The target was a rhodanese domain-containing protein from Mesangiospermae.

Target sequence: MAGIIKPEDVVTVDVNVAKDLLASGSRYLDVRTAEEYNNGHVDNAVSVPYMFMTQQGRVKNPDFLPQVSLVCKREERLVVGCNIGGRAMKACVDLLNDGYQQVTRMGGGYTAWAESRQETNK

Starting antibody Fv, with heavy (HC) and light (LC) chains each numbered sequentially: VH: EVQLVQSGAEVKKPGESLKISCKGSGYTFTDYWIGWVRQMPGKGLEWMGDIYPGDSETYYSEKFKVQVTISADKSISTAYLQWSSLKASDTAMYYCARTIGSDEGAFPYWGQGTLVTVSS VL: DIVMTQTPLSLSVTPGQPASISCRSSQSSEHNGIFYFLHWYLQKPGQSPQLLIYEEYVRYEGVPDRFSGSGSGTDFTLKISRVEAEDVGVYYCMQDNGTSATFGQGTKVEIK

Here is the predicted structure of the unmutated complex.
């Protein structure tokens, strides 16, 4: 059986480290909803929602892994982000358990990214 | 900086109406939820409901659903909590709070609170 | 109806000692395809609540690293590795599913 990845096994980096990773060729996987993505996102992000908002609450995207596999290879370096980091944590766990090799969570999510962009906008 | 500034303390009698306000500044008001939280004297926090001012989508706690109305006026970046007929049991501190993001329920920013006193 | 149960309800701690607060949900963090997130707040005496930990594990900006969150499913824990005088107040967990939220009843932390 494939190894079981737990949340504590996920590598988390702050926004500044995430910026360095993206500048060196890592790809950004945005797991927020399509509405959140359309309202503002990291440049060149790949958008695959991890969850949908419904009137009953948050519902997992049952096609998350298949959709990621259409746009990302398992050997690629990925930085995964959502708004604040919890969806990104769950997404990272799922990706690592599905054989993705280099998955890093961006702590603070897009909220922290957007705030730092005002300071370091380049 | 993100700020939520609430309207001042209120002293009311049972049966009166009331509308209290929460003005957001330092961010794009329509991109975040505003929640309302009650704290009765000496008691814990109770989530009452929230609103997304971008489209006025509103959710209520079942406990408060028929007791209050939550609304927003995005043109002045203000959310409201309203009673049509106050009861003595409505005496409490009322907080507004802003979410981290458009679908995240955590509240990093809180107003200063509005104390509502309802007594005969 | 989700019920969030905190234990203990009151805690008296010697400065510099660790503290641990538990929060139990009547419903799993993933139930019928619905996800719930768990957050921790501190309300210091006379103040508005402040966010400490969101989405089980993530420290909010500016929160000291002596605070940590853990847990999943129905059982969650907030730990303070070394309690300081400024940490006194009432700690609340809150669970949300995106359309509703429920606070625990609170844990009062005092210095003895």

All structures and binding outcomes below were predicted from modelled interfaces, not measured.

## Mutant 1: HC D103Y/LC F35L

The starting binder was changed by HC D103Y/LC F35L, and a large predicted enhancement of binding followed. HC D103 had formed a salt bridge with target R87 but lay near the like charge of E36. Tyrosine gave up both and packed against target T33, E36, M51 and M53, plausibly a better fit for this partly nonpolar patch. LC L35 kept the phenylalanine's contacts with target Y50, M51, R58 and K60. Neither mutation was tested alone, and both entered the template, the best design so far.

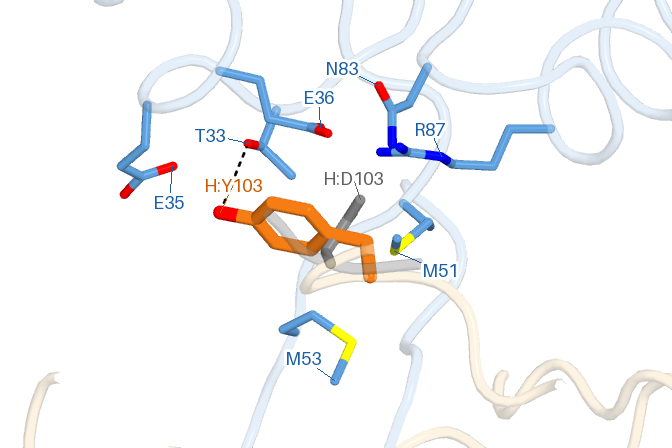
HC D103Y near target E36, M51, M53 and R87, with the old side chain gray, the new one orange and target residues blue. Only one of the repeated predictions is pictured each time, with dashes for its possible hydrogen bonds; the discussion ignores those that don't recur across predictions.

## Mutant 2: HC Y103L/LC N97D

With HC Y103L/LC N97D introduced, predicted affinity held about steady. Leucine still touched target E36 and M53, though not T33 or M51, suggesting that an aromatic ring was not essential. LC D97 preserved the backbone hydrogen bond to target R58. The template was unchanged.

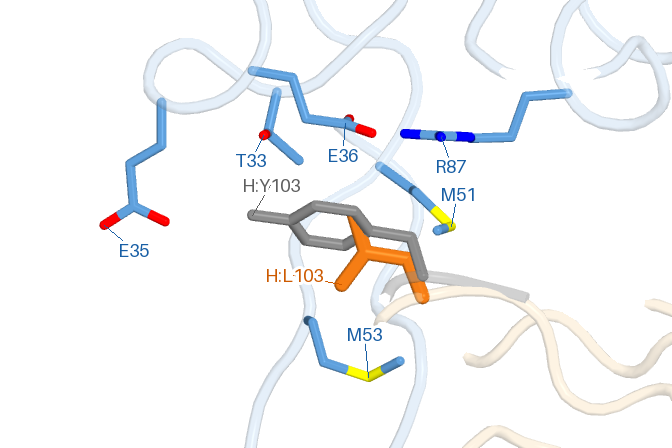
HC Y103L near target T33, E36, M51 and M53.

## Mutant 3: LC E55T/T99Q

LC E55T/T99Q amounted to a neutral change in predicted binding. LC T55 lost the glutamate's hydrogen bond to the target G86 backbone, while LC Q99 gained bonds to the backbone of target T54 and Q55. These effects may have cancelled, and neither mutation was kept.

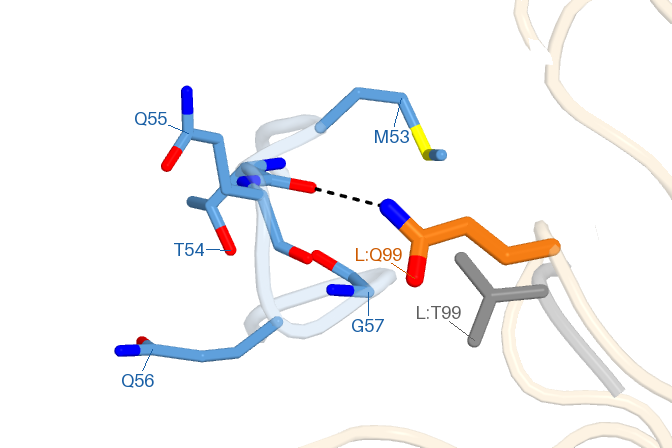
LC T99Q beside target T54, Q55 and G57.

## Mutant 4: LC D96T/G98R

When LC D96T/G98R was present, the binder's modelled hold loosened. Threonine could not maintain the salt bridge from LC D96 to target R58. LC R98 packed against target M53 and R58, but removing an acid and adding a base beside that arginine was probably unfavorable. The pair was dropped.

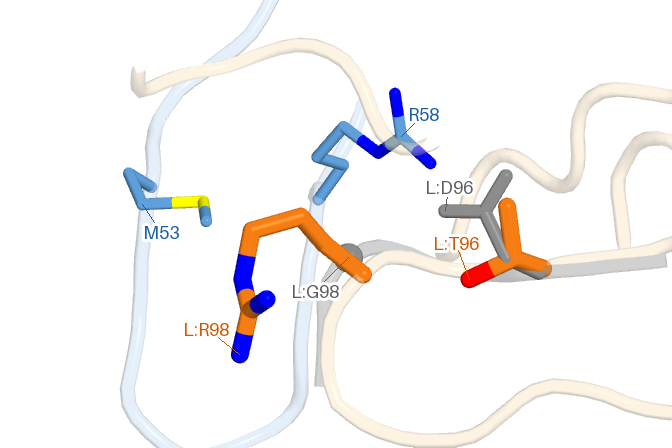
LC D96T/G98R beside target M53 and R58.

## Mutant 5: HC E104I/LC F37Q

The template was altered by HC E104I/LC F37Q, and predicted binding was severely impaired. HC E104, in CDR-H3, had made a salt bridge to target R87 and a hydrogen bond to N83, neither of which an isoleucine side chain could supply. LC Q37 hydrogen-bonded to target R58 but lost the ring's packing against K90. HC Y103 also lost contacts, so the damage may have had several sources. The template stood.

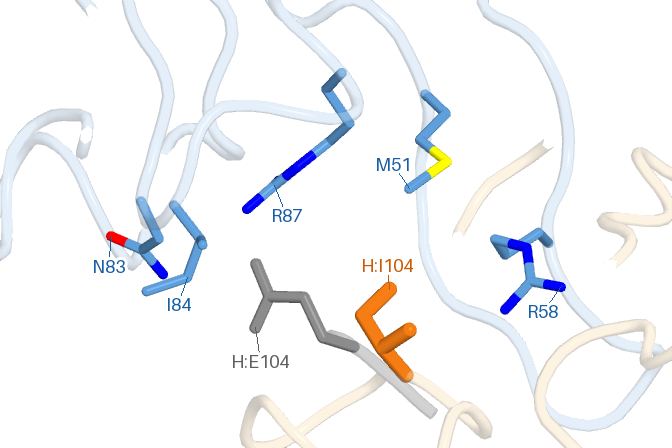
HC E104I with target R58, N83, I84 and R87.

## Mutant 6: LC L35R

With LC L35R introduced, computed affinity fell sharply. This CDR-L1 leucine had rested against target Y50, M51 and K60. Arginine retained only M51 of these and brought a positive charge close to target K90, while neighboring LC E30 and G33 lost their bonds to target K60. Poorer packing and repulsion were the likely causes, and leucine stayed.

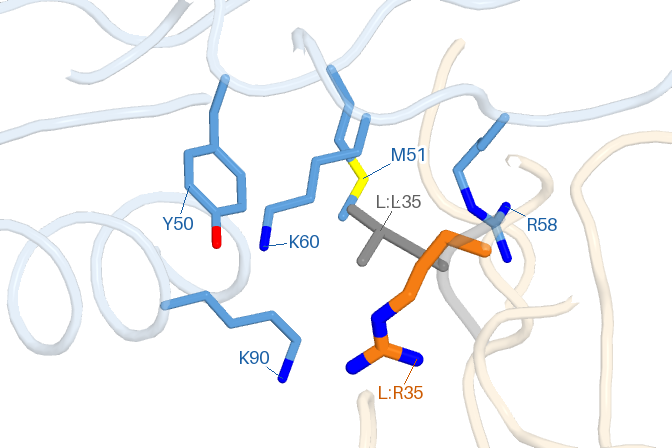
LC L35R among target Y50, M51, K60 and K90.

## Mutant 7: HC G105D/LC V58F

HC G105D/LC V58F was an upgrade to predicted binding. HC G105 had only grazed target R58, whereas aspartate formed a salt bridge with it. In CDR-L2, LC V58 had lacked a steady contact, but the larger phenylalanine reached target G85, G86, M89 and R105. Either addition could have outweighed the loss of the backbone hydrogen bond between HC Y103 and target R58. Both joined the template.

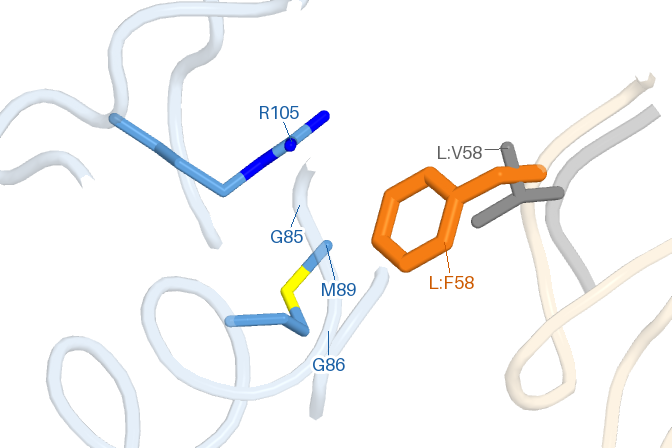
LC V58F with target G85, G86, M89 and R105.

## Mutant 8: LC I34K/F37I

Once LC I34K/F37I was in place, the predicted grip weakened. Lysine largely gave up the packing of LC I34 against target V59. LC I37 still met target R58 and K90 but, unlike phenylalanine, missed G86. Reduced nonpolar contact along CDR-L1 probably explained the decline, and the pair was discarded.

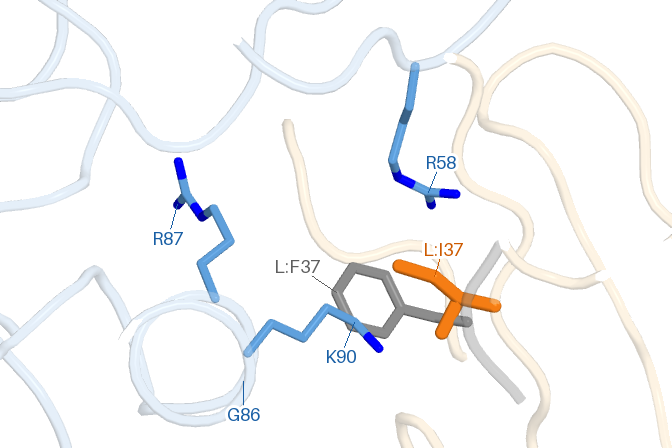
LC F37I near target R58, G86 and K90.

## Mutant 9: HC Y59L/LC Y54S

The binder was changed by HC Y59L/LC Y54S, with no net effect on predicted binding. HC Y59 had merely brushed target T54 and Q55, so it had little to lose. Serine at framework position LC 54 surrendered a hydrogen bond and most packing with target I84, but LC E55 and F58 now touched that residue, perhaps compensating. The template kept both tyrosines.

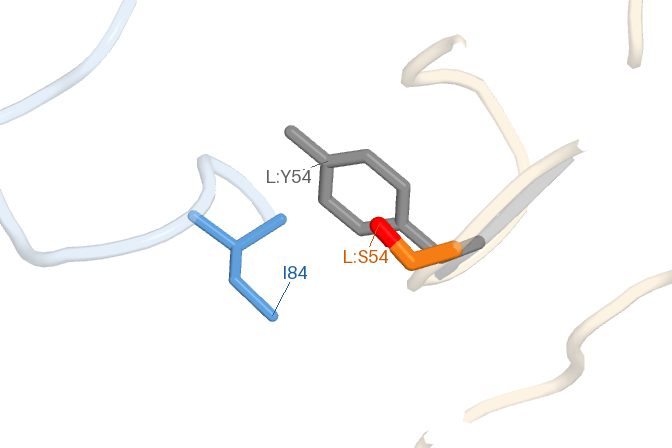
LC Y54S beside target I84.

## Mutant 10: LC E55H/N97E

With LC E55H/N97E introduced, predicted affinity dropped steeply. Histidine lay against target I84 and G86 without the glutamate's hydrogen bond, and HC E104 lost its bond to target N83. LC E97 kept the backbone link to target R58. Mutant 3 had lost the same hydrogen bonds without a net penalty, so the contacts did not fully explain this result. Neither mutation was retained.

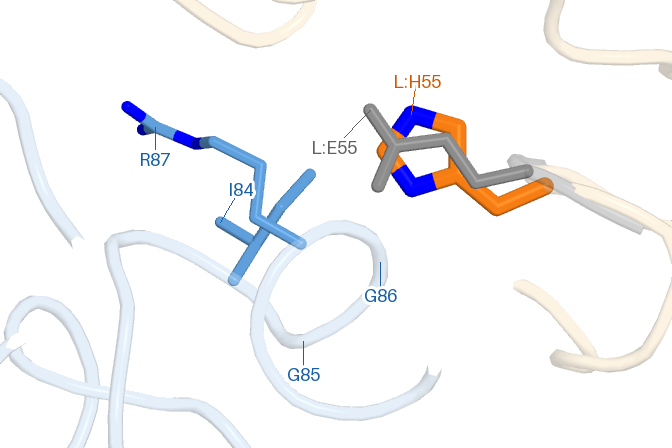
LC E55H near target I84, G85, G86 and R87.

## Mutant 11: LC N97H/T99N

LC N97H/T99N was a downgrade to modelled binding. Histidine preserved the backbone bond to target R58, and LC N99 added hydrogen bonds to the backbone of target T54 and Q55, as glutamine had. The contacts offered no clear cause. Together with mutant 10, this hinted that LC 97 disfavored side chains larger than asparagine or aspartate, although no mutant isolated it. The template was unchanged.

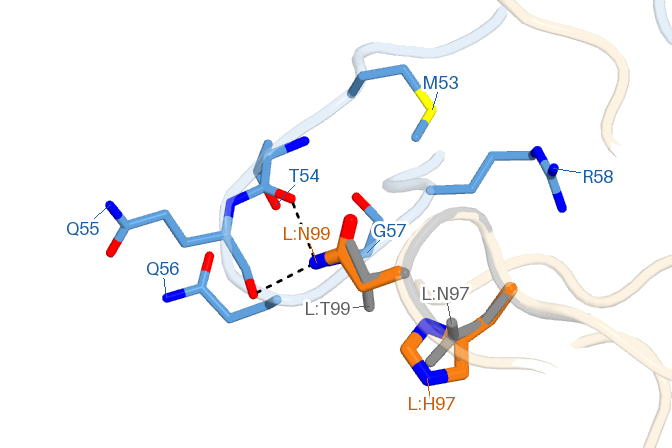
LC N97H/T99N along target T54, Q55, G57 and R58.

## Mutant 12: LC L35D

When LC L35D was present, the computed hold loosened greatly. Aspartate gained a salt bridge with target K90 but lost the leucine's packing against Y50 and R58. Since both charges had fared badly here, the site appeared to need nonpolar bulk, and an ion pair probably could not repay the cost of stripping water from a carboxylate. Leucine remained.

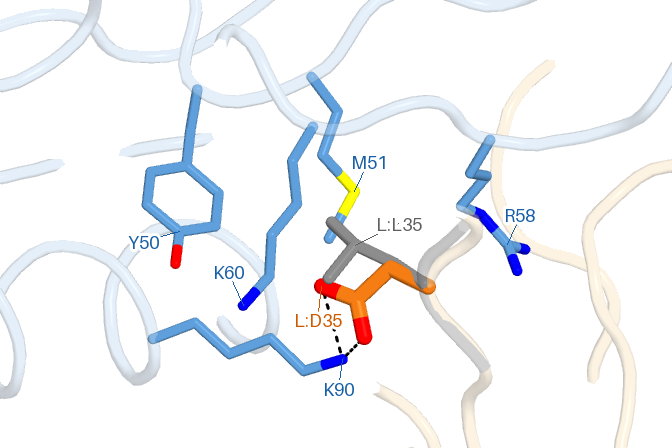
LC L35D among target Y50, M51, R58 and K90.

## Mutant 13: HC Y59N/I100D

The template was modified by HC Y59N/I100D, and a large predicted impairment followed. HC I100 had packed against target I84, a hydrophobic side chain that aspartate scarcely touched. HC N59 lost only marginal contacts, as leucine had in the neutral mutant 9, which made HC I100D the likelier cause. Both mutations were set aside.

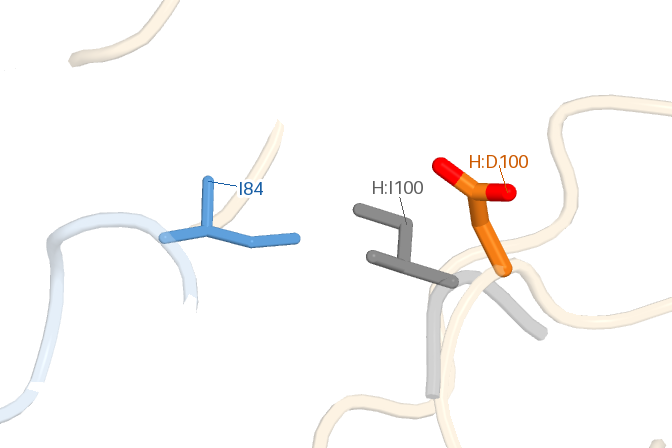
HC I100D beside target I84.

## Mutant 14: HC S102K

With HC S102K introduced, predicted affinity rose. In the template, this CDR-H3 serine had made no consistent contact. The longer, positively charged lysine reached target E35 and formed a salt bridge, the probable source of the gain. HC S102K was carried forward.

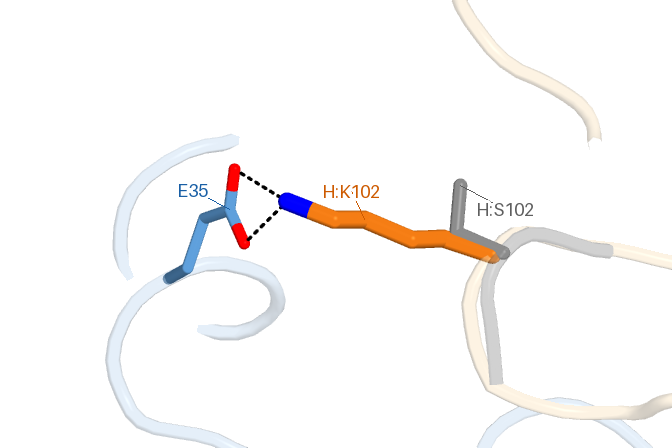
HC S102K beside target E35.

## Mutant 15: HC I100F

HC I100F proved neutral for predicted binding. Phenylalanine packed against target I84 just as isoleucine had, suggesting that nonpolar character mattered more here than size. The template kept isoleucine.

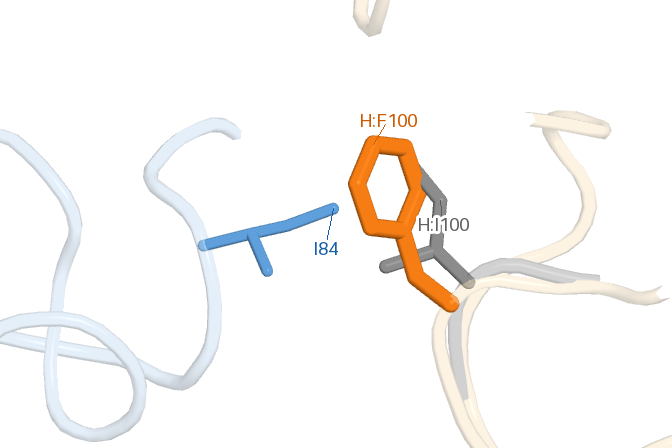
HC I100F beside target I84.

## Mutant 16: LC S29A

With LC S29A present, the modelled hold stayed about the same. Serine had only skimmed target K90 and alanine made no steady contact, so the hydroxyl apparently contributed little. The mutation was not adopted.

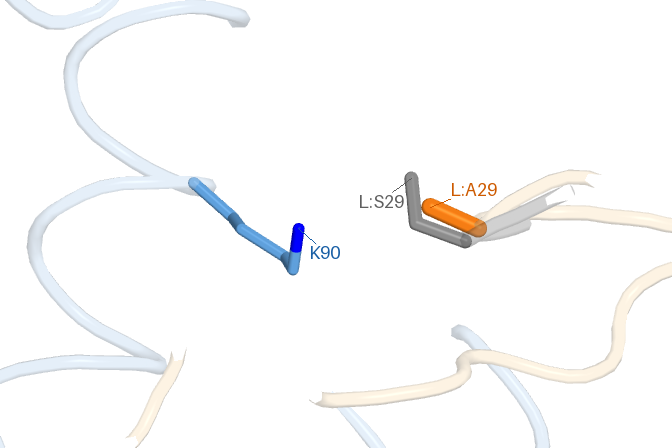
LC S29A near target K90.

## The resulting design

The best design was mutant 14, which carried HC S102K/D103Y/G105D and LC F35L/V58F. It was predicted to bind far better than the starting Fv, through a confidently modelled interface.

Final sequence: VH: EVQLVQSGAEVKKPGESLKISCKGSGYTFTDYWIGWVRQMPGKGLEWMGDIYPGDSETYYSEKFKVQVTISADKSISTAYLQWSSLKASDTAMYYCARTIGKYEDAFPYWGQGTLVTVSS VL: DIVMTQTPLSLSVTPGQPASISCRSSQSSEHNGILYFLHWYLQKPGQSPQLLIYEEYFRYEGVPDRFSGSGSGTDFTLKISRVEAEDVGVYYCMQDNGTSATFGQGTKVEIK

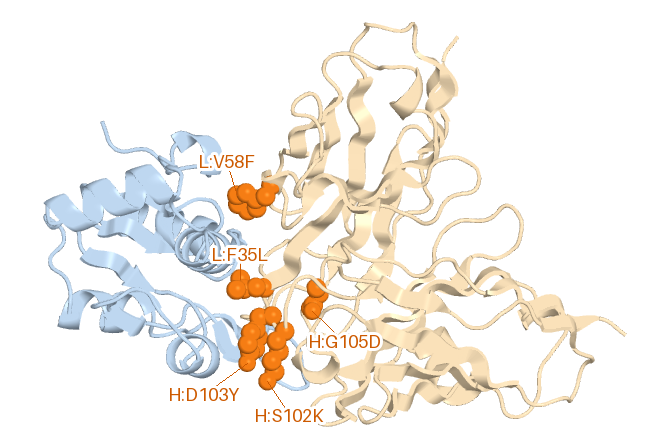
The final complex, with the target pale blue, the binder pale orange and side chains that differ from the start as orange spheres.

The predictions favored complementary charges for the target's charged side chains: HC D105 and LC D96 for R58, HC E104 for R87, and HC K102 for E35. Backbone hydrogen bonds from LC L35 and N97 also held target R58.

Around these pairs, they favored nonpolar packing: leucine at LC 35 against target Y50, isoleucine or phenylalanine at HC 100 against target I84, and tyrosine or leucine at HC 103 against target M53. Paired mutations also supported phenylalanine at LC 58, beside target M89, and keeping LC I34 and F37.

The predictions disfavored either charge at LC 35. Less certainly, because the mutations came in pairs, they disfavored an acid at HC 100, loss of the acids at HC 104 and LC 96, and larger residues at LC 97. New salt bridges accompanied predicted gains where the old residue had done little, but not where they displaced hydrophobic packing.